# Designing a minibinder for a Planococcaceae core-binding (CB) domain-containing protein

Target: MALTPEELQILQRIENQLRDMPFYVVEYVRSKKRAGLSADTLLQYLYRYQHFFQWLLREDLAEVSNTASIPYSVLAELKKQDVEHYIEFLREESLTQENNTVKKRGNAVVMLSVNALKSLFNYLTKETENKDGESYFYPKQHWRVRLHVSGLNGTRSGI

Starting binder: SEDVKSYYFALSFALESAGGEDNKEFIKFLKSKLGDDYEDFEKEVDENNLTIAETAELLKKLI

Co-folded model of the target and the binder:
């Protein structure tokens, strides 16, 4: 199958982006290529993951020196508040335009990052397996005893 | 597994909680599923600063 020059350049940019990514993002890209996700979409998502990983380092949520070294346990242990803070940061960050004016991201651009993160985290939750048969995101020994539920009155869950 | 499903729900809830007003399809689904319990669920997560995993455990009990 012959690739156009444009397609080849997109694939080369993907490989360049992957050099700065943790191994589980490399696995994610391979999986999504096999599933038919377009190269252009993958490249756009990779730009969002790099921004997100750099934010994790900036906020001291990962105790490593570069994005490629961020263990997936960092992502698995995020609080809801951490995720909200990142999205708020995306909305509030000032972006310098070519004419030196400053603007903030529009909602559609923020939602691209939201969709990219959903895709990656869903993969890490549902489609990965370590040597012990556990997903990368739900190593049961790390999670099962952390819930404190004082004051919760909802007991109507189905069995 | 039920644990994986619950984690996906908790993650989607967290991401959409911070999202724009016009893209809350999963929160809409979750409100429909939980009914009157949704507000108590949201309050419990926010007031206790739960992790995504802890939120998933709470959802597993409610759904």
């Amino acid at each position: 199958m012959a690739l156009t020059p444009e397609e080849l350049q997109i694939l080369q940019r993907i490989e360049n982006q992957l050099r700065d990514m943790p191994f589980y993002v490399v696995e994610y890209v391979r999986s999504k290529k096999r599933a038919g996700l377009s190269a252009d979409t993958l490249l756009q998502y990779l730009y969002r993951y790099q921004h997100f990983f750099q934010w994790l380092l900036r906020e001291d949520l990962a105790e490593v020196s570069n994005t490629a070294s961020i263990p997936y346990s960092v992502l698995a242990e995020l609080k809801k508040q951490d995720v909200e803070h990142y999205i708020e940061f995306l909305r509030e960050e000032s972006l310098t335009q070519e004419n030196n004016t400053v603007k903030k991201r529009g909602n559609a651009v923020v939602m691209l990052s939201v969709n990219a993160l959903k895709s990656l985290f869903n993969y890490l939750t549902k489609e990965t397996e370590n040597k012990d048969g556990e997903s990368y995101f739900y190593p049961k020994q790390h999670w099962r005893v952390r819930l404190h539920v004082s004051g919760l009155n909802g007991t109507r869950s189905g069995i | 597994s039920e644990d994986v499903k619950s984690y996906y729900f908790a993650l989607s809830f967290a991401l959409e909680s911070a999202g724009g007003e016009d893209n809350k399809e999963f929160i809409k689904f979750l409100k429909s599923k939980l009914g009157d319990d949704y507000e108590d669920f949201e309050k419990e997560v926010d007031e206790n600063n739960l992790t995504i995993a802890e939120t998933a455990e709470l959802l597993k009990k409610l759904i």

All structures and binding outcomes here are computed predictions, not measurements.

## Round 1: Leu11Asn + Ala53Val + Glu54Val

The binder's Leu11, Ala53 and Glu54 rest on the target's Phe121, Trp143 and Leu147, respectively. Could these replacements cost it some grip?

Yes, the predicted grip loosens sharply, with no reliable pose. Polar asparagine plausibly suits Phe121 poorly. The starting design remains the parent.

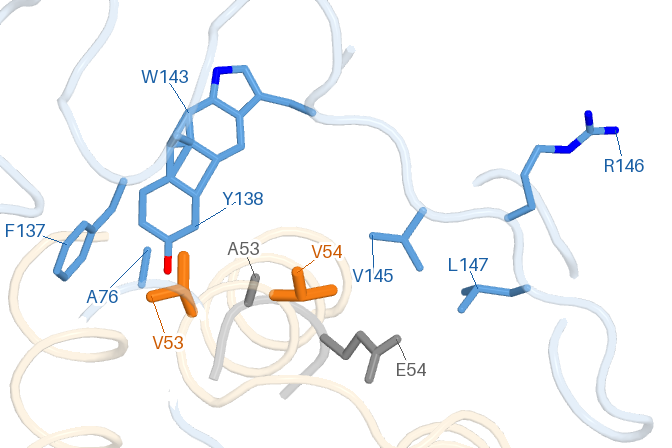
Glu54Val and Ala53Val near target Trp143 and Leu147, with old side chains gray, new ones orange and target residues blue. Each close-up shows one of several predicted models, with close polar atoms joined by dashes; the discussion ignores those that don't recur across predictions.

## Round 2: Asp3Leu + Val4Ala + Tyr8Ile

In the binder's first helix, Asp3 meets target Tyr138, Val4 meets Thr125 and Lys126, and Tyr8 meets Asn122. Does the variant outperform the parent?

It does, by a wide predicted margin, and becomes the parent. Leu3 adds target Trp143, while Ala4 and Ile8 keep their partners. Leucine probably suits those aromatic rings better than charged aspartate, though no replacement is tested alone.

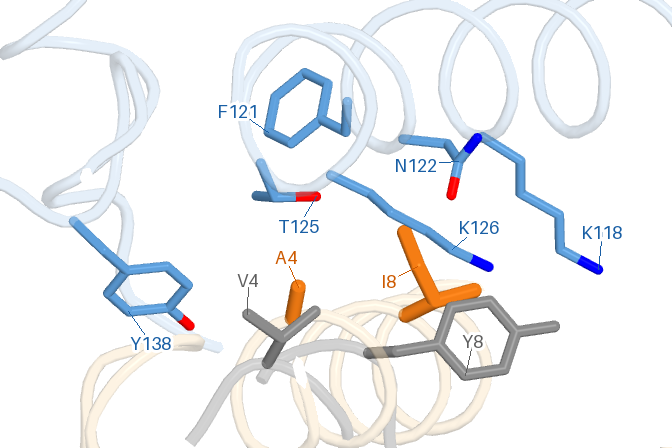
Val4Ala and Tyr8Ile near target Asn122, Thr125 and Lys126.

## Round 3: Tyr7His + Ser12Gly + Leu62Glu

Binder Tyr7 nestles among target Phe121, Thr125, Phe137 and Tyr138; Ser12 grazes Lys118; Leu62 has no lasting partner. Is the change beneficial, detrimental or neutral?

Strongly detrimental, by prediction. His7 hydrogen-bonds to target Tyr138 but loses Phe121. The smaller ring may underfill this patch, and glycine may weaken the helix.

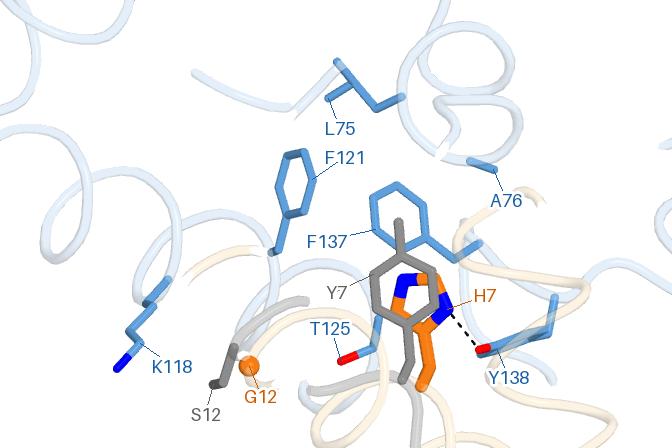
Tyr7His and Ser12Gly near target Lys118, Phe121 and Tyr138.

## Round 4: Ala4Ser + Phe13Tyr + Thr51Ser

Binder Ala4 touches target Thr125 and Lys126, Phe13 touches Lys80, and the loop residue Thr51 touches Lys79. Is the interaction likely to be reinforced?

No, it is predicted to be badly undermined. Ser4 trades packing for a hydrogen bond to target Thr125's backbone, perhaps a poor exchange. Tyr13 and Ser51 keep their partners, Ser51 adding Glu77.

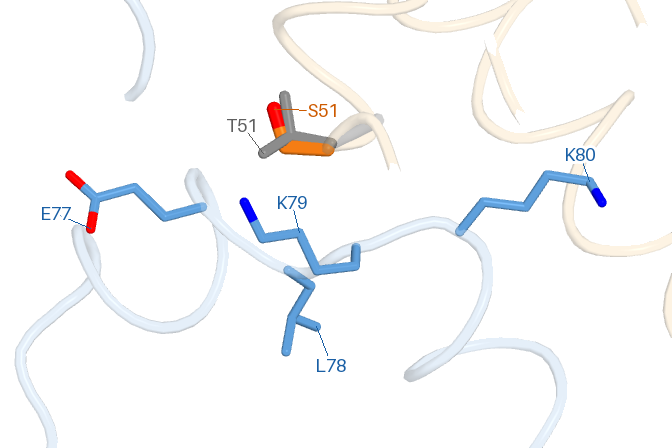
Thr51Ser near target Glu77 and Lys79.

## Round 5: Ser12Ala + Phe13Asn + Ala14Tyr

Binder Ser12 skims target Lys118, Phe13 lies against Lys80, and Ala14 sits against Lys80 and Val83. Do the replacements compromise binding?

Yes, severely in the prediction, and no credible pose emerges. Tyrosine may be too bulky for alanine's space.

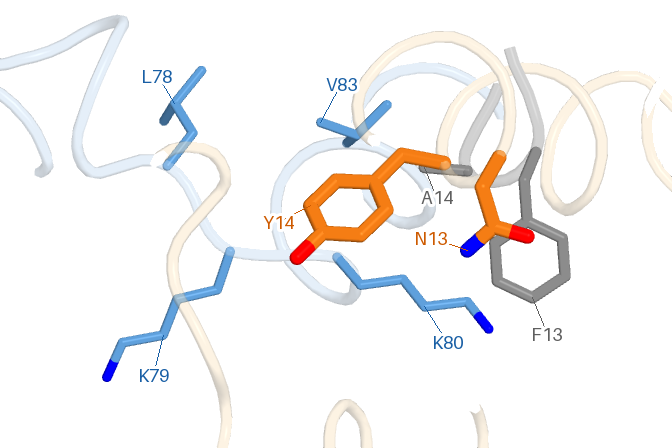
Ala14Tyr and Phe13Asn near target Lys80 and Val83.

## Round 6: Leu3Phe + Leu15Phe + Glu57Lys

Binder Leu3 contacts target Tyr138 and Trp143; Leu15 contacts Val83, Ile87, Val114 and Lys118; Glu57 has no steady partner. Would this variant bind better or worse?

Far worse, the model predicts. Phe3 loses target Trp143, while Phe15 adds Leu117. Rigid rings may fit these surfaces less well than leucine.

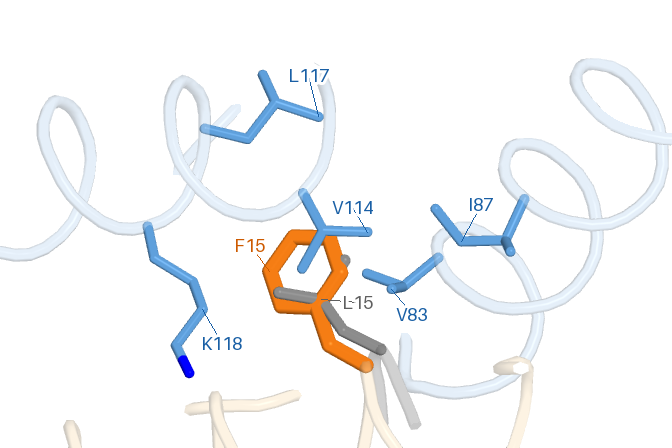
Leu15Phe near target Val83, Val114 and Leu117.

## Round 7: Ser12Trp + Leu15Phe + Lys61Tyr

Binder Ser12 brushes target Lys118, Leu15 fills the patch around Val83 and Val114, and Lys61 lacks a stable contact. Could these aromatics loosen the grip?

Yes, the computed grip is much looser. Trp12 meets target Lys118 and Tyr61 reaches Leu147, but Phe15 swaps Ile87 for Leu117. Binder Tyr7 loses Phe121, suggesting that the bulk displaces the helix.

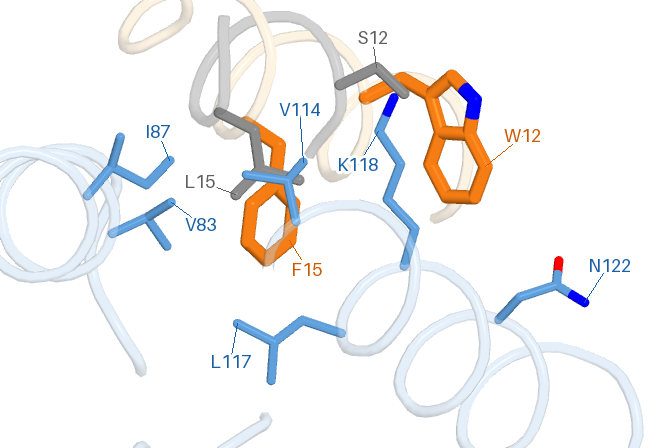
Leu15Phe and Ser12Trp near target Ile87, Leu117 and Lys118.

## Round 8: Ala14Glu + Leu15Ala + Ala18Gly

Binder Ala14 and Leu15 share target Val83; Ala18 touches Glu84 and Ile87, its backbone hydrogen-bonding to Arg91. Does this variant surpass the parent?

No, it is predicted to fall far short, without a dependable pose. Removing nonpolar packing while placing a charge beside target Val83 is a likely cause.

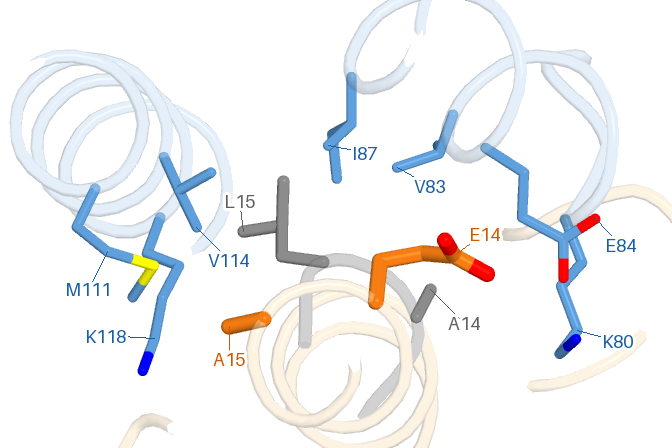
Leu15Ala and Ala14Glu near target Val83, Ile87 and Val114.

## Round 9: Phe13Met + Ala14Val + Ser17Glu

Binder Phe13 and Ala14 lean on target Lys80, and Ser17 on Glu84. Is this set helpful, harmful or neutral?

Very harmful, by prediction, leaving no convincing pose. Branched valine may crowd the site, and the new glutamate may repel target Glu84.

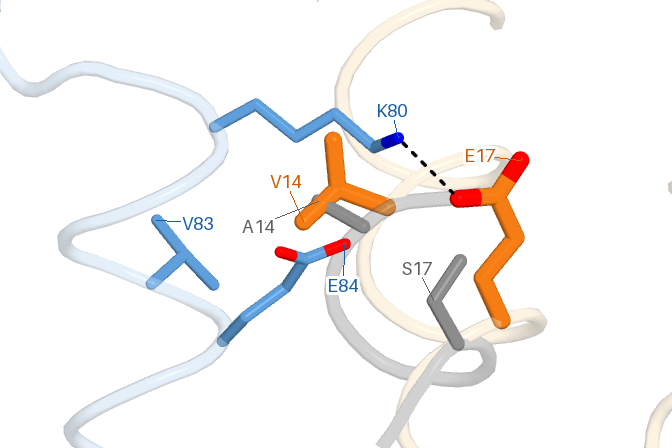
Ala14Val and Ser17Glu near target Lys80, Val83 and Glu84.

## Round 10: Asp37Pro + Glu54Met + Leu62Val

None of these binder residues steadily touches the target in the parent. Should replacing them strengthen the interaction?

No, the modelled interaction is greatly weakened and the pose uncertain. Contacts do not explain this; proline might disrupt the binder's third helix.

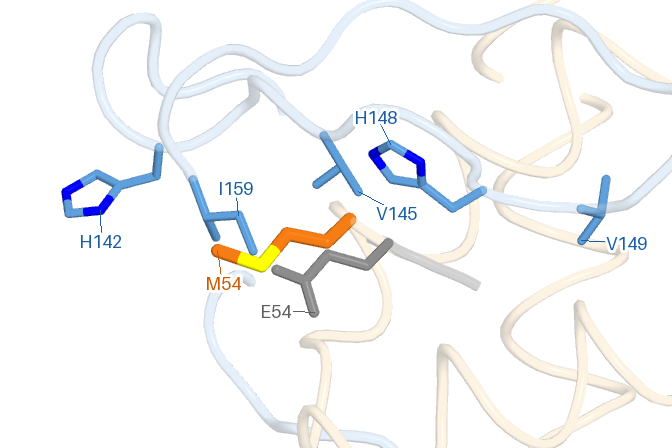
Glu54Met near target Val145, His148 and Val149.

## Round 11: Ala4Met + Leu15Phe + Glu44Met

Binder Ala4 adjoins target Thr125 and Lys126, Leu15's partners include Ile87, and Glu44 has no regular contact. Does binding suffer?

Yes, predicted binding suffers heavily. Met4 leaves target Lys126 for Glu129 and Tyr138, Met44 reaches Gly151 and Leu152, and Phe15 again loses Ile87. Phe15's repeated poor showing suggests that leucine fits better, though other replacements always accompany it.

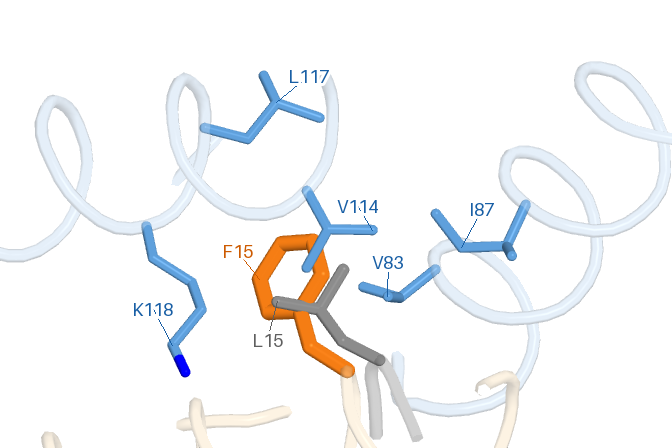
Leu15Phe near target Ile87, Val114 and Leu117.

## Round 12: Ser1His + Ala18Lys + Ile52Met

Binder Ser1 hydrogen-bonds to target Glu129, and Ala18's backbone to Arg91. Ile52 contacts Lys79, Lys80 and Val83 and bonds to Leu78's backbone. Will binding be better or worse?

Much worse, by prediction. The bonds to target Glu129 and Arg91 vanish, and Met52 loses Lys79 and Val83. Lys18 meets the acidic Glu84 and Glu88, apparently without compensating.

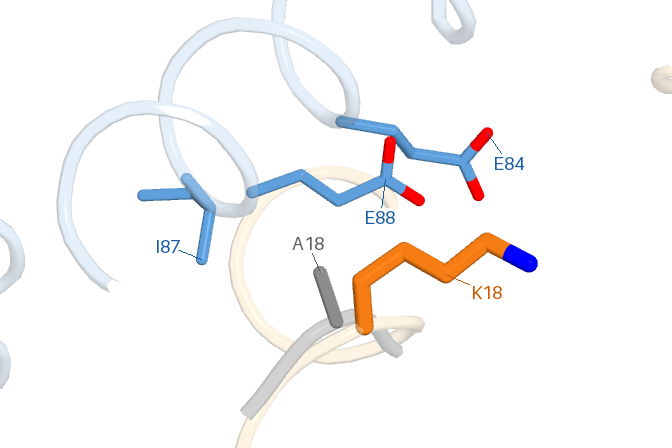
Ala18Lys near target Glu84, Ile87 and Glu88.

## Round 13: Ala14Glu + Glu44Asn + Thr51Val

Binder Ala14 faces target Lys80 and Val83, Thr51 touches Lys79, and Glu44 has no firm partner. Could the grip slacken?

Yes, drastically in the prediction, with no trustworthy pose. Despite target Lys80's opposite charge, glutamate may be too large and polar beside Val83.

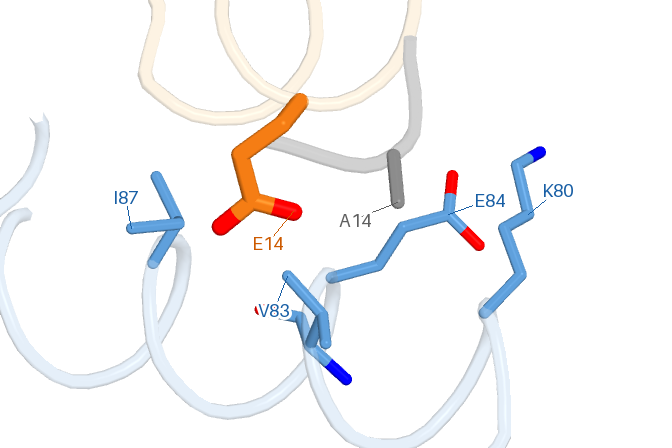
Ala14Glu, overlaid on the parent's pose, near target Lys80 and Val83.

## Round 14: Ile8Tyr + Gly19Leu + Ala53Val

Binder Ile8 touches target Asn122; Gly19, just past the first helix, grazes Arg91; Ala53 skims Ala76 and Tyr138. Does this variant outdo the parent?

Yes, it is predicted to bind better and becomes the parent. Leu19 covers target Ile87 and Met111, Val53 settles on Tyr138, and the restored Tyr8 meets Lys118. Added nonpolar packing probably helps, though credit cannot be divided. Val53's presence here points suspicion toward its companions in round 1.

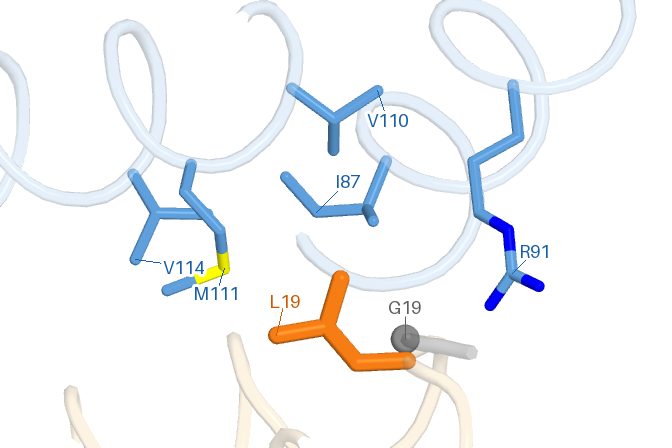
Gly19Leu near target Ile87, Arg91 and Met111.

## Round 15: Ala14Ile + Thr51Ser + Val53Ala

Binder Ala14 abuts target Lys80 and Val83, Thr51 spans Glu77, Leu78 and Lys79, and Val53 touches Tyr138. Is the effect favorable, unfavorable or neutral?

Strongly unfavorable, by prediction. Ile14 keeps its partners, Ser51 retains only target Glu77, and Ala53 shifts to Trp143. Binder Ala18 loses its bond to Arg91 and Leu19 loses Ile87, perhaps because isoleucine nudges the helix outward.

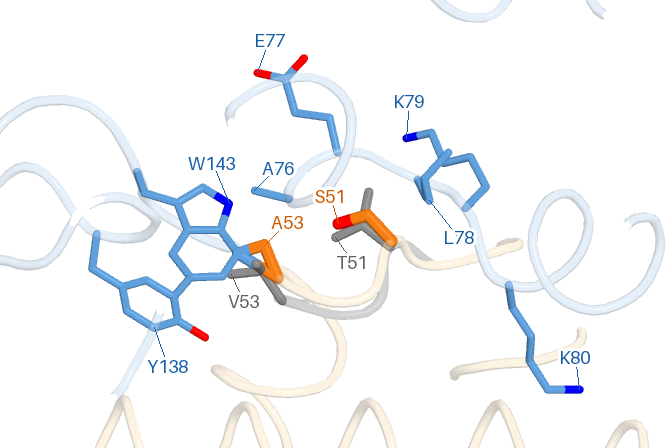
Thr51Ser and Val53Ala near target Glu77, Tyr138 and Trp143.

## Round 16: Ser12Val + Thr51Ser + Ala56Met

Binder Ser12 grazes target Lys118, Thr51 lies along Glu77 to Lys79, and Ala56 has no consistent contact. Is the interaction likely to gain?

No, it is expected to weaken greatly. Met56 reaches target Tyr138 and Val12 still only grazes Lys118, while Ser51 hardly contacts its loop. Threonine's methyl group may help seat that segment.

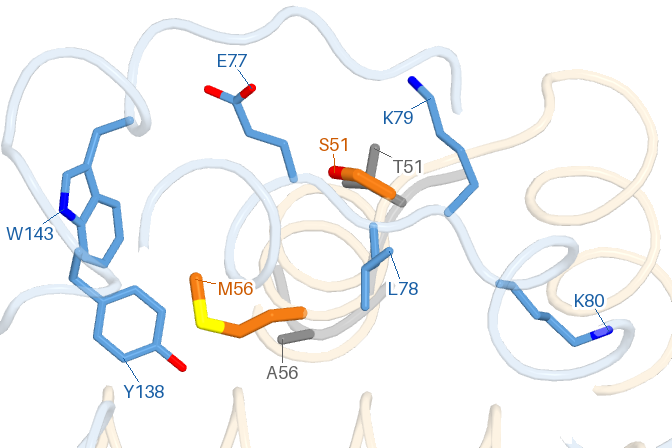
Thr51Ser and Ala56Met near target Glu77, Lys79 and Tyr138.

## Round 17: Ser1Arg + Tyr7Leu + Asn49Ala

Binder Ser1 bonds to target Glu129, Tyr7 occupies the aromatic patch, and Asn49 touches Lys79. Is binding compromised?

Yes, predicted binding drops steeply. Arg1 loses target Glu129 despite its complementary charge, Leu7 loses Phe121 and Tyr138, and Ala49 scarcely reaches Lys79. Like histidine, leucine may be too small to replace tyrosine.

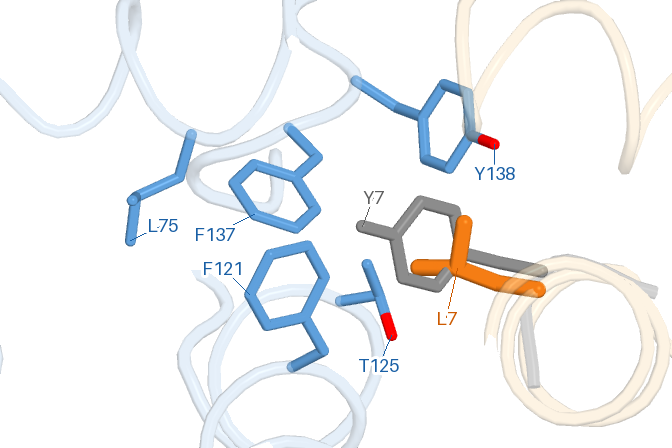
Tyr7Leu near target Phe121, Phe137 and Tyr138.

## The resulting design

The best design comes from round 14: SELAKSYYFALSFALESALGEDNKEFIKFLKSKLGDDYEDFEKEVDENNLTIVETAELLKKLI

It carries Asp3Leu + Val4Ala + Gly19Leu + Ala53Val and is predicted to bind far better than the starting design, with a confidently modelled interface.

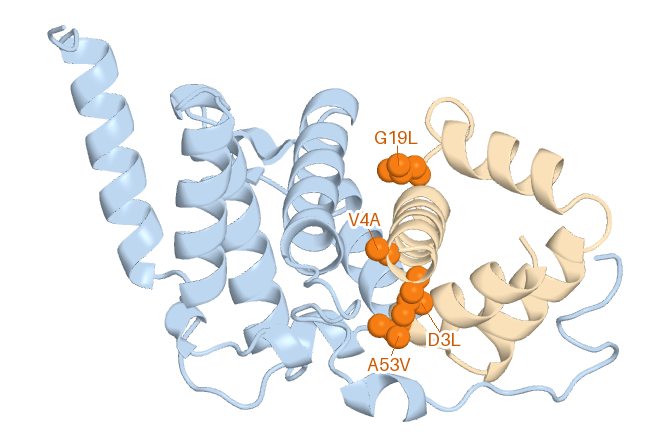
The whole final complex, with the target pale blue, the binder pale orange and side chains differing from the start as orange spheres.

## What this target wants

The predictions favor nonpolar side chains of fitting size along the binder's first helix and just beyond it. Tyr7 and Leu11 cover target Phe121, Leu3 meets Tyr138, and Leu15 and Leu19 cover the surface formed by Val83, Ile87, Met111 and Val114. Binder positions 4, 14 and 18 appear to suit small alanine, and Ser1 supplies hydrogen bonds to target Glu129.

Elsewhere, the favored design keeps binder Asp46's salt bridge to target Lys80, backbone bonds from Leu50 and Ile52 to Lys80 and Leu78, Thr51 along that loop, and Val53 against Tyr138.

The predictions argue against enlarging binder Ala14, putting phenylalanine at 15, shrinking Tyr7 or Thr51, and placing proline in a helix. Because replacements always came in groups, each preference is an inference.